Minibinder substitutions against an archaeal 2-oxoglutarate oxidoreductase delta subunit

Target, the delta subunit or possibly one domain of it: MSLNQQTQVSTRGKKSFEVLVIKDRCKECSLCIELCPPKILERDSSYNRFGYRPTRVTDNSKCVGCRICEYACPEFAIFVKEVKQ

Starting minibinder, 79 residues: SINYYRRRVRRIIAQDSDDAIDRLHDINYILSMRLLRAMRRIKKNGPEPYSDAMIEFMMILSVARMIVRYVKRRMGLNQ

In silico complex, binder last:
Amino acid sequence: MSLNQQTQVSTRGKKSFEVLVIKDRCKECSLCIELCPPKILERDSSYNRFGYRPTRVTDNSKCVGCRICEYACPEFAIFVKEVKQ
Amino acid sequence: SINYYRRRVRRIIAQDSDDAIDRLHDINYILSMRLLRAMRRIKKNGPEPYSDAMIEFMMILSVARMIVRYVKRRMGLNQ
Repeated sequence: MSLNQQTQVSTRGKKSFEVLVIKDRCKECSLCIELCPPKILERDSSYNRFGYRPTRVTDNSKCVGCRICEYACPEFAIFVKEVKQ
Repeated sequence: SINYYRRRVRRIIAQDSDDAIDRLHDINYILSMRLLRAMRRIKKNGPEPYSDAMIEFMMILSVARMIVRYVKRRMGLNQ
């Protein structure tokens, strides 16, 4: 009976994460997009100050906290922050 | 080897010079490209826990973590 509530019910009992993009540091390399396991990162349609289209987070609730995106970004433009409860 | 980059990252962090982040940027770029190649091999061959690709992937992540922690501290992002 509770199968349809798996993700929503479990969020109280686990850590939550926020993906932060510093848009003006991003240079469109796409490494974070390719490497994100839940595939919640995409190319923004808007341009930053330097003419690049930065990475955009499509659904932050699906972030699993692996931090691969922050480890892979050569420009230090994307970071993961743990959010308590 | 990945251990070479680990040693270089440790030295750069210890020196804590004004150009440390620029020097780490160069290393991080090399490691990010190797990380991508390792991930592609894992996708092609499967995620065996002791495969060469998985070991390289995990070793690169460990060095990248050192870099990101230091850069966050220097930039005042402290998380």

The site combines helical target residues, including Leu31, Glu34, Leu35, Glu70, Tyr71 and Ala72, with the Cys73–Phe76 loop and strand residues around Phe79. The binder approaches with its second and third helices and its C-terminal tail. All structures and binding effects here are computed by a model, and none is measured. Each trial is compared with the parent, the best design up to that point.

Trial 1, Asn28Phe/Leu77Ile, leaves the modelled interface about as good as before. On helix 2, Phe28 trades a hydrogen bond to the target's Cys73 backbone for packing against target Tyr71, Cys73, Pro74 and Phe76. In the tail, Ile77 extends from target Phe79 to Leu20 and Lys81, while binder Gln79 loses that lysine. Gains and losses may cancel, and the parent stays.

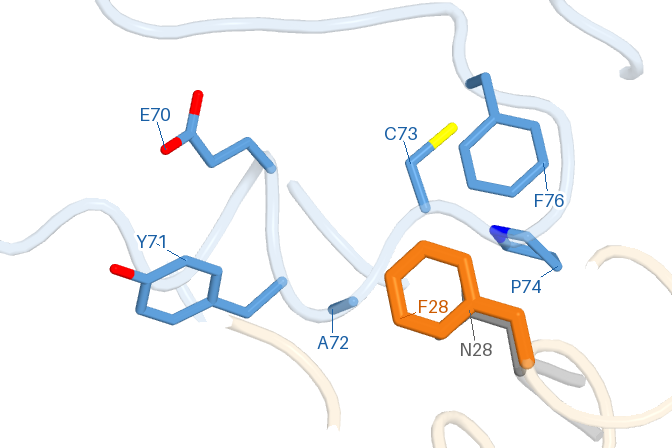
Asn28Phe beside target Tyr71, Cys73, Pro74 and Phe76, with the old side chain gray, the new one orange and target residues blue. Dashes in these pictures mark polar contacts in a single prediction; some don't hold up in repeat predictions, and the text doesn't count them.

In trial 2, Leu35Met/Leu61Phe has no clear effect on predicted stability and is not kept. Met35 rests on target Ala72 just as leucine does. On helix 3, Phe61 retains target Tyr71 and adds Ile68, which binder Phe57 now also meets. This extra hydrophobic contact brings no evident benefit.

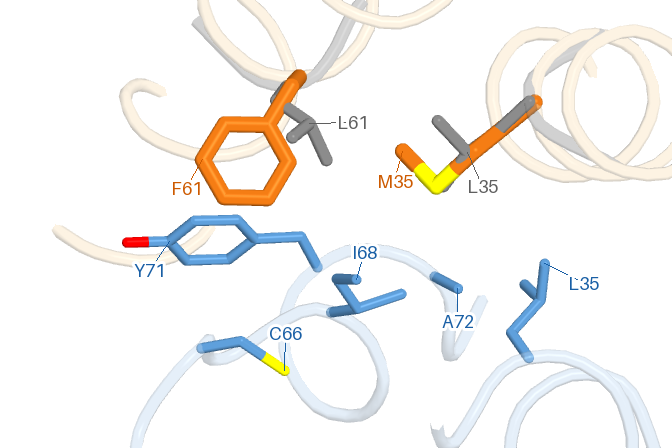
Leu35Met/Leu61Phe with target Leu35, Ile68, Tyr71 and Ala72.

Trial 3, Ala64Val/Lys72Tyr, is predicted to destabilize the complex severely and is discarded. In the parent, Ala64 sits against target Tyr71 and Lys72 forms a salt bridge with target Glu70. Tyrosine cannot supply that charge, and β-branched valine suits helices less than alanine. Either could matter, but the model finds no reliable placement for this binder, so its contacts cannot be read.

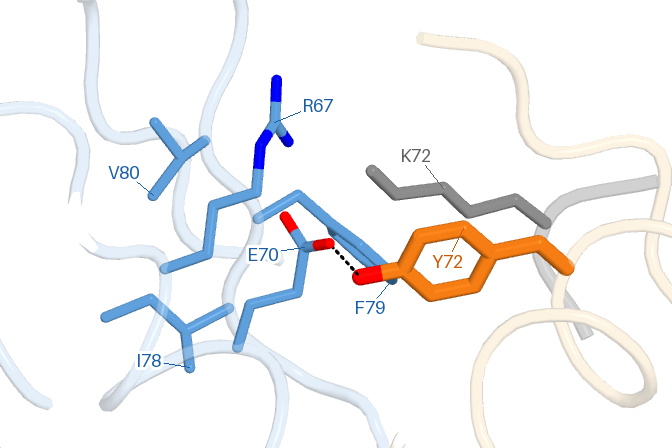
Lys72Tyr with target Arg67, Glu70 and Phe79.

With Leu35Ala/Val71Ile in trial 4, the modelled interface deteriorates, and the parent stands. Ala35 no longer reaches target Ala72, whereas Ile71 keeps valine's contact with target Phe76. Binder Asn28 also loses its hydrogen bond to target Cys73. Reduced packing and the missing bond are both plausible causes.

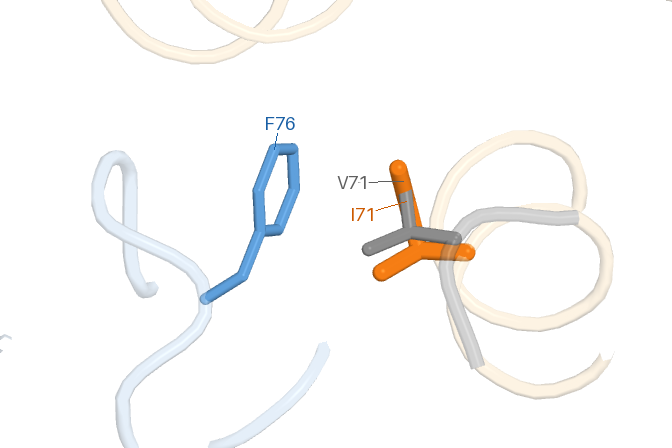
Val71Ile beside target Phe76.

Trial 5, His25Lys/Ala64His, is predicted to stabilize the complex and becomes the parent. His25 hydrogen-bonds to target Glu75 and the Pro74 backbone; Lys25 instead forms a salt bridge with Glu75 and lies against Phe76, though near the target's positive Arg25. His64 keeps the packing on target Tyr71 and adds a hydrogen bond to its backbone, as does binder Asn28. The new polar contacts appear to outweigh the loss of binder Leu35 from target Ala72 and binder Val68 from target Phe79, but neither substitution can be credited alone.

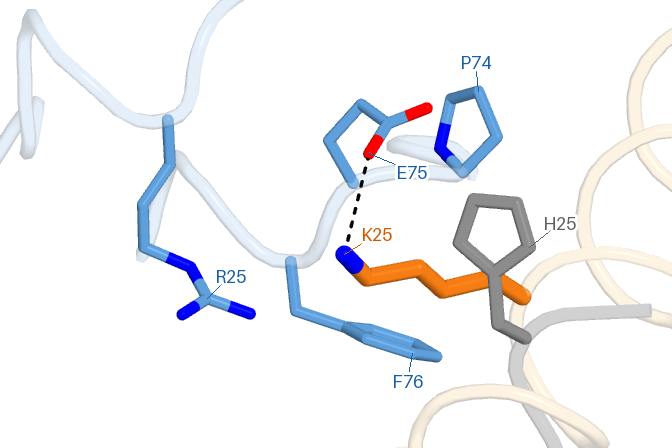
His25Lys among target Arg25, Pro74, Glu75 and Phe76.

In trial 6, Tyr29Trp/Leu35His makes the modelled interface deteriorate sharply and is dropped. Trp29 covers target Pro74 as tyrosine does. Binder Leu35, which in this parent touches the target's own Leu35, gives way to a histidine with no stable partner, and binder Asn28 loses its bond to target Tyr71. A polar ring may suit this hydrophobic patch poorly, although the bulkier tryptophan could also contribute.

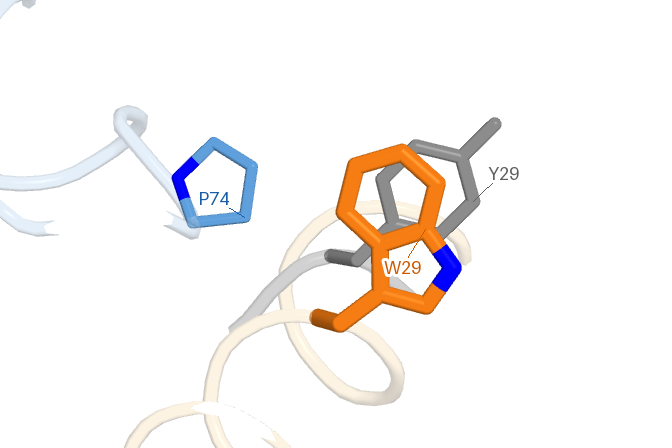
Tyr29Trp beside target Pro74.

Predicted stability is essentially unchanged by Leu35Phe/Ile67Tyr in trial 7, so the parent remains. Phe35 moves from target Leu35 to Tyr71 and Ala72, and Tyr67 stays on target Phe76. Binder Asn28 switches a backbone hydrogen bond from target Tyr71 to Pro74, Ser32 loses its bond to target Ala72, and binder Val68 and Val71 gain target Phe79. This looks like an even exchange.

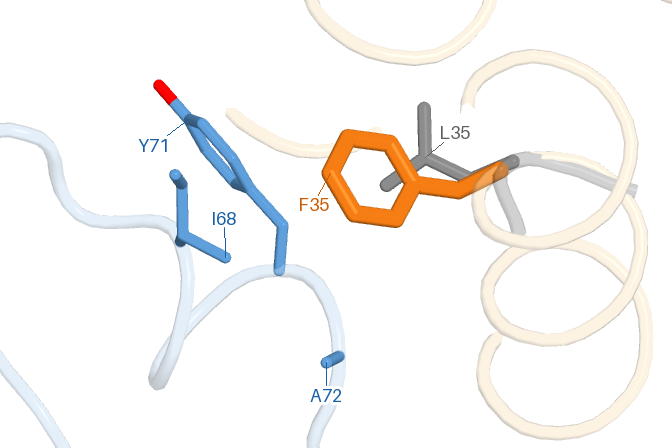
Leu35Phe with target Ile68, Tyr71 and Ala72, the old binder superimposed on the new pose.

Trial 8 introduces Met33Leu/Lys43Glu, and the modelled interface improves; both are carried forward. Residue 33 only grazes target Leu31 before and after. Lys43 lies near target Lys39, and glutamate removes that like-charge pairing without forming a lasting contact itself. Binder Lys25 also moves clear of target Arg25. Reduced repulsion is the likeliest explanation, though the substitutions are not tested separately.

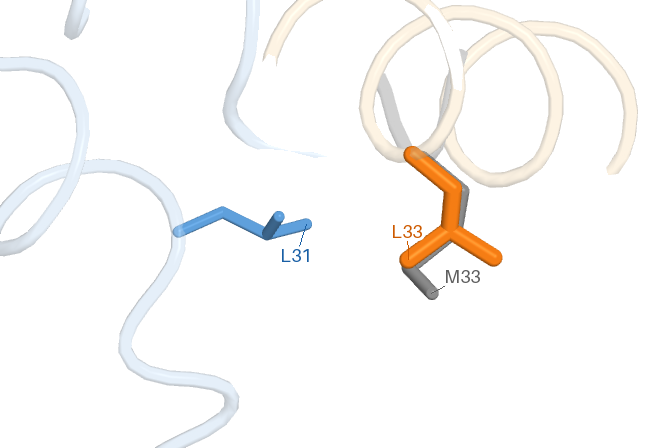
Met33Leu near target Leu31.

Leu35Phe/Arg65Lys, trial 9, is predicted to destabilize the complex and is set aside. Phe35 keeps leucine's contact with target Leu35, and Lys65 keeps arginine's with target Tyr71. Elsewhere, binder His64 loses its hydrogen bond to that tyrosine's backbone and Lys25 returns toward target Arg25. These indirect changes may account for the decline.

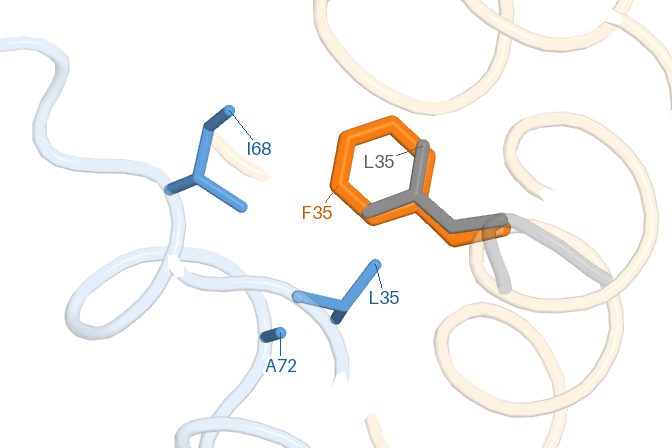
Leu35Phe with target Leu35, Ile68 and Ala72.

The modelled interface improves with Met39Tyr/Gln79Phe in trial 10, which becomes the parent. Tyr39 takes over methionine's packing on target Leu35. At the binder's C terminus, a glutamine that only brushes the target becomes a phenylalanine lying against target Leu20, Phe79 and Lys81. An aromatic ring suits these nonpolar side chains and the lysine's aliphatic stem, making it the more probable source of the gain. Binder Lys25 is again close to target Arg25.

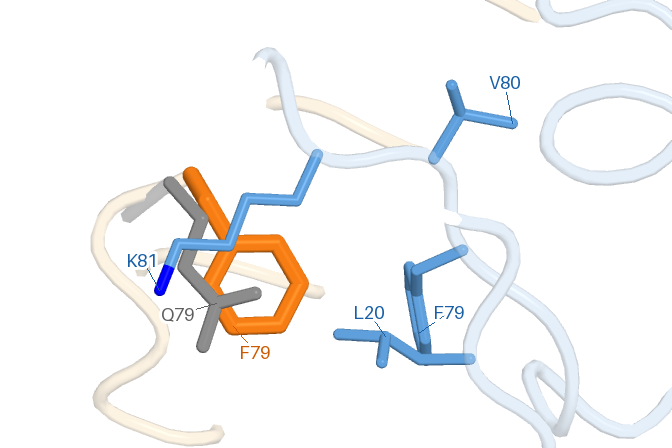
Gln79Phe with target Leu20, Phe79, Val80 and Lys81.

Trial 11, Asn28Gln/Tyr39Phe, is predicted to be neutral and is not adopted. Gln28 preserves the hydrogen bonds to the target's Tyr71 and Cys73 backbone and packs a little more widely along the loop. Phe39 still meets target Leu35. A longer amide seems to fit at 28, and the hydroxyl at 39 seems dispensable.

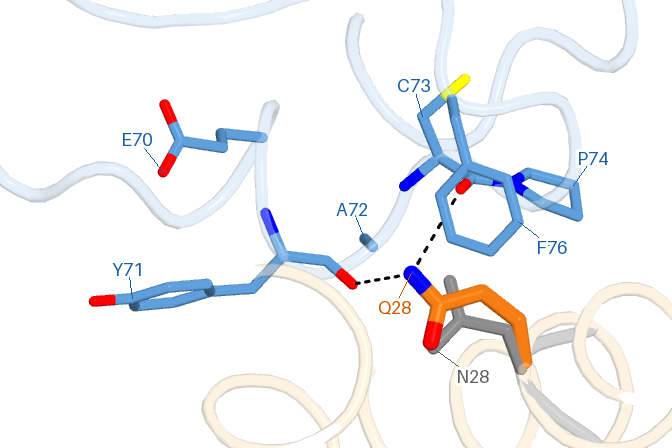
Asn28Gln beside target Tyr71, Cys73, Pro74 and Phe76.

In trial 12, Arg40Ala/Lys72Asp is predicted to destabilize the complex greatly, and the parent is retained. Arg40 pairs with target Glu34 and Lys72 with target Glu70, and neither replacement holds any contact. Packing also falls away between binder Met75 and target Phe79, and between binder Phe79 and target Lys81. Losing the salt bridges probably costs much more than is gained by removing a positive charge near target Arg67.

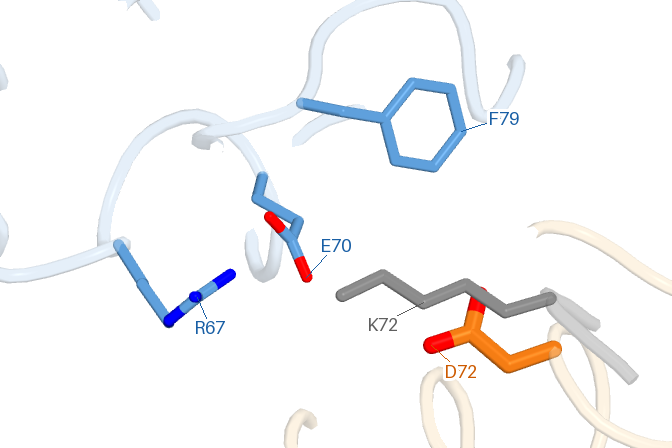
Lys72Asp with target Arg67, Glu70 and Phe79.

The modelled interface deteriorates markedly with Leu36Ile/Phe57Met in trial 13, which is discarded. Ile36 keeps target Leu35 but exchanges Glu34 for Leu31, and Met57 gives up a marginal contact with target Ile68. Binder Ser32 leaves target Leu31, and His64 loses its bond to target Tyr71. Such modest changes do not fully explain the size of the drop; altered packing within the binder is one possibility.

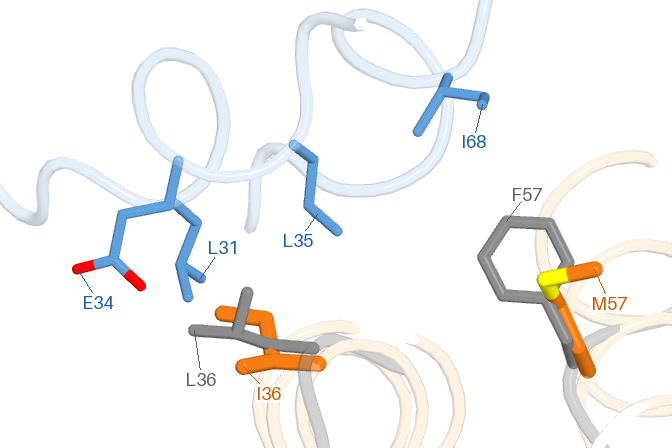
Leu36Ile/Phe57Met with target Leu31, Glu34, Leu35 and Ile68.

Arg65Lys/Met75Leu in trial 14 makes little difference to the modelled interface, and the parent stays. Lys65 remains on target Tyr71. Met75 lies against target Arg25 and Phe79, whereas Leu75 only skims the arginine. Relief of the repulsion between binder Lys25 and target Arg25 may offset the lost packing.

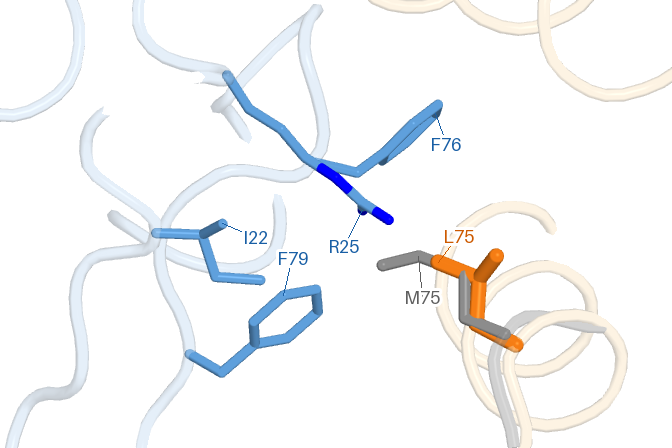
Met75Leu with target Ile22, Arg25, Phe76 and Phe79.

Trial 15, Phe57Glu/Ile67Phe, is predicted to destabilize the complex strongly and is not kept. Glu57 loses the light contact with target Ile68, while Phe67 stays on target Phe76. Despite new packing nearby, binder Asn28 loses its bond to target Tyr71 and Ser32 leaves target Leu31. An aromatic at 67 was tolerated in trial 7, so suspicion falls more on replacing Phe57, which may support the binder's fold.

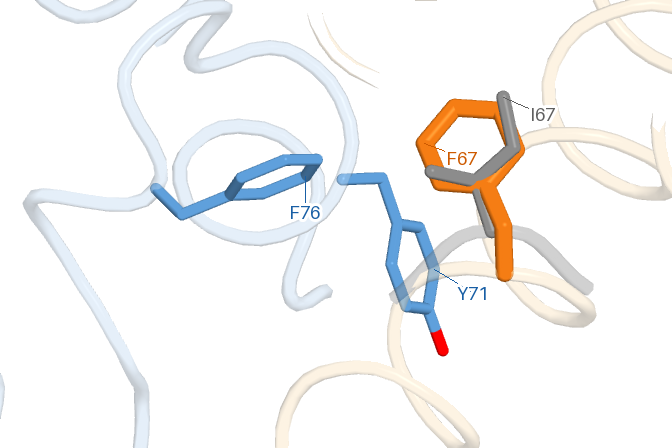
Ile67Phe beside target Tyr71 and Phe76.

With Arg65Tyr/Val68Leu in trial 16, predicted stability holds level and the parent is unchanged. Tyr65 rests on target Tyr71, and Leu68 on target Glu70 and Tyr71, like the residues they replace. Binder Lys72 and Met75 lose some packing, while Lys25 moves away from target Arg25. Position 65 seems not to need a charge.

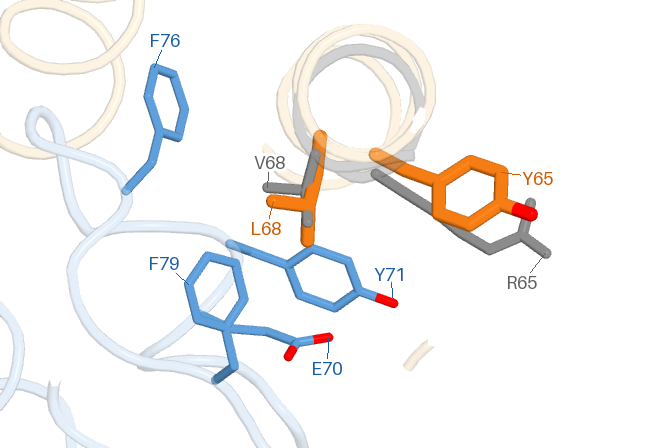
Arg65Tyr/Val68Leu with target Glu70, Tyr71, Phe76 and Phe79.

In trial 17, Lys25Leu/Asn28Tyr causes the modelled interface to deteriorate steeply and is dropped. Leu25 keeps target Phe76 but cannot form the salt bridge to Glu75. Tyr28 retains the hydrogen bonds to target Tyr71 and Cys73, yet the binder shifts. Its Ile21 leaves target Phe76, and its Tyr29 and Ser32 leave target Leu31. A new hydrogen bond from binder Tyr39 to target Glu34 apparently does not compensate.

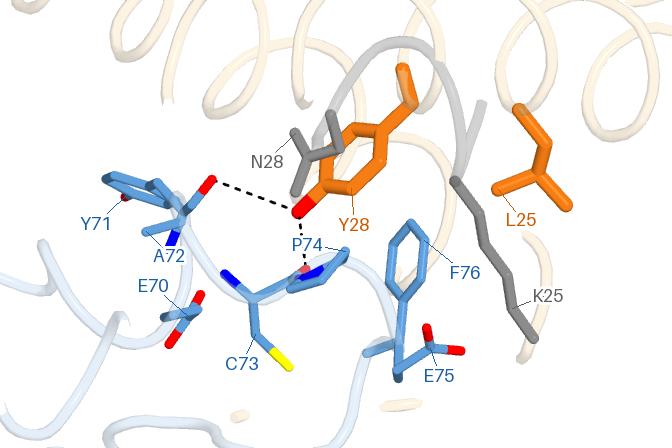
Lys25Leu/Asn28Tyr along target Tyr71, Cys73, Pro74, Glu75 and Phe76.

A large destabilization is predicted for trial 18, Asn28Tyr/Leu77Met, so the parent stands. Met77 keeps target Phe79, while Tyr28 bonds to target Cys73 but no longer Tyr71. The binder again shifts, pulling Ile21 off target Phe76 and bringing Glu43 near the like-charged target Glu34. Tyr28 is common to both displaced designs and is the likely cause. Ring size alone is an incomplete explanation, since phenylalanine was tolerated here in the starting design.

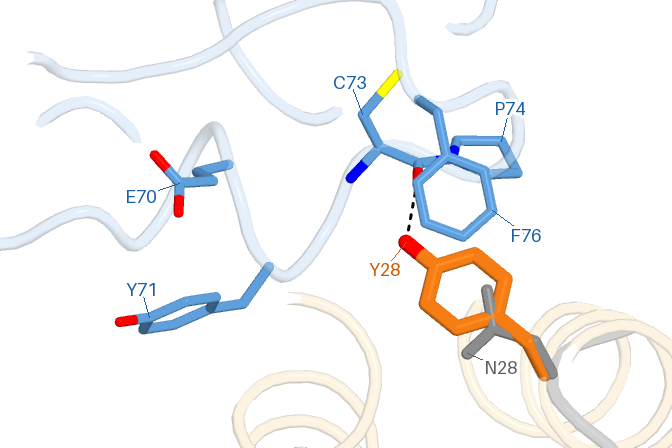
Asn28Tyr with target Tyr71, Cys73, Pro74 and Phe76, the old binder superimposed on the new pose.

Trial 19, Leu36Asp/Ile67Met, makes the modelled interface deteriorate heavily and is discarded. Met67 keeps target Phe76. Asp36 touches target Leu31 but gives up leucine's packing on target Glu34 and Leu35, and puts a negative charge beside that glutamate. Binder Tyr29 and Ser32 lose target Leu31, and Asn28 loses its bond to target Tyr71. Aspartate is probably a poor match for this nonpolar patch with an acidic rim.

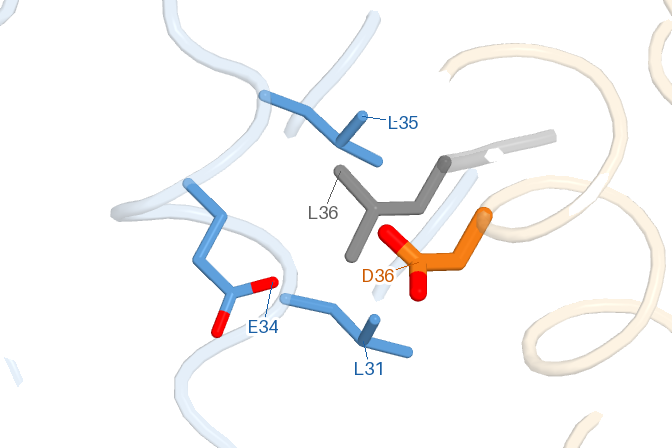
Leu36Asp with target Leu31, Glu34 and Leu35.

The best design is that of trial 10, carrying His25Lys/Met33Leu/Met39Tyr/Lys43Glu/Ala64His/Gln79Phe. Its interface is modelled with confidence and is predicted to be far better than the starting one.

Final sequence: SINYYRRRVRRIIAQDSDDAIDRLKDINYILSLRLLRAYRRIEKNGPEPYSDAMIEFMMILSVHRMIVRYVKRRMGLNF

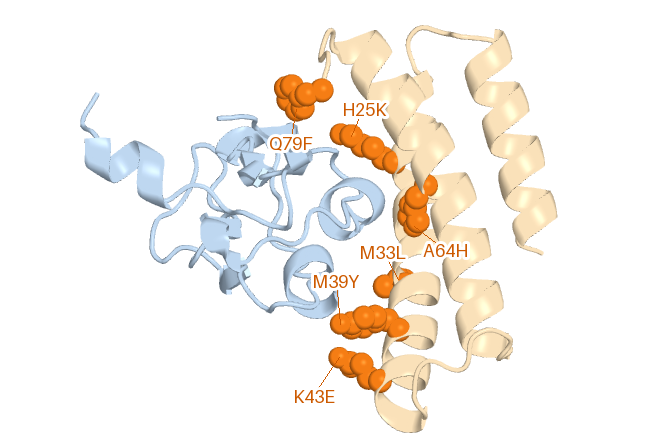
The final complex, with the target pale blue, the binder pale orange and side chains that differ from the start as orange spheres.

The predictions favor positive binder residues facing the target's glutamates: Lys25 for Glu75, Arg40 for Glu34 and Lys72 for Glu70. Between these, they favor hydrogen bonds to the target's Tyr71–Cys73 backbone from an amide at binder position 28, Ser32 and His64. Nonpolar packing completes the interface, with binder Ile21, Ile67 and Val71 on target Phe76, Leu61 and Val68 on target Tyr71, Leu35, Leu36 and Tyr39 on target Leu35, and an aromatic C terminus on the target's Leu20, Phe79 and Lys81. Binder position 65 accepts varied side chains.

The predictions weigh against removing the salt bridges, placing a positive charge at binder position 43 near target Lys39, using tyrosine at binder position 28, alanine or histidine at 35, or replacing binder Leu36 or Phe57. Because every trial pairs substitutions, these preferences for single positions remain inferences.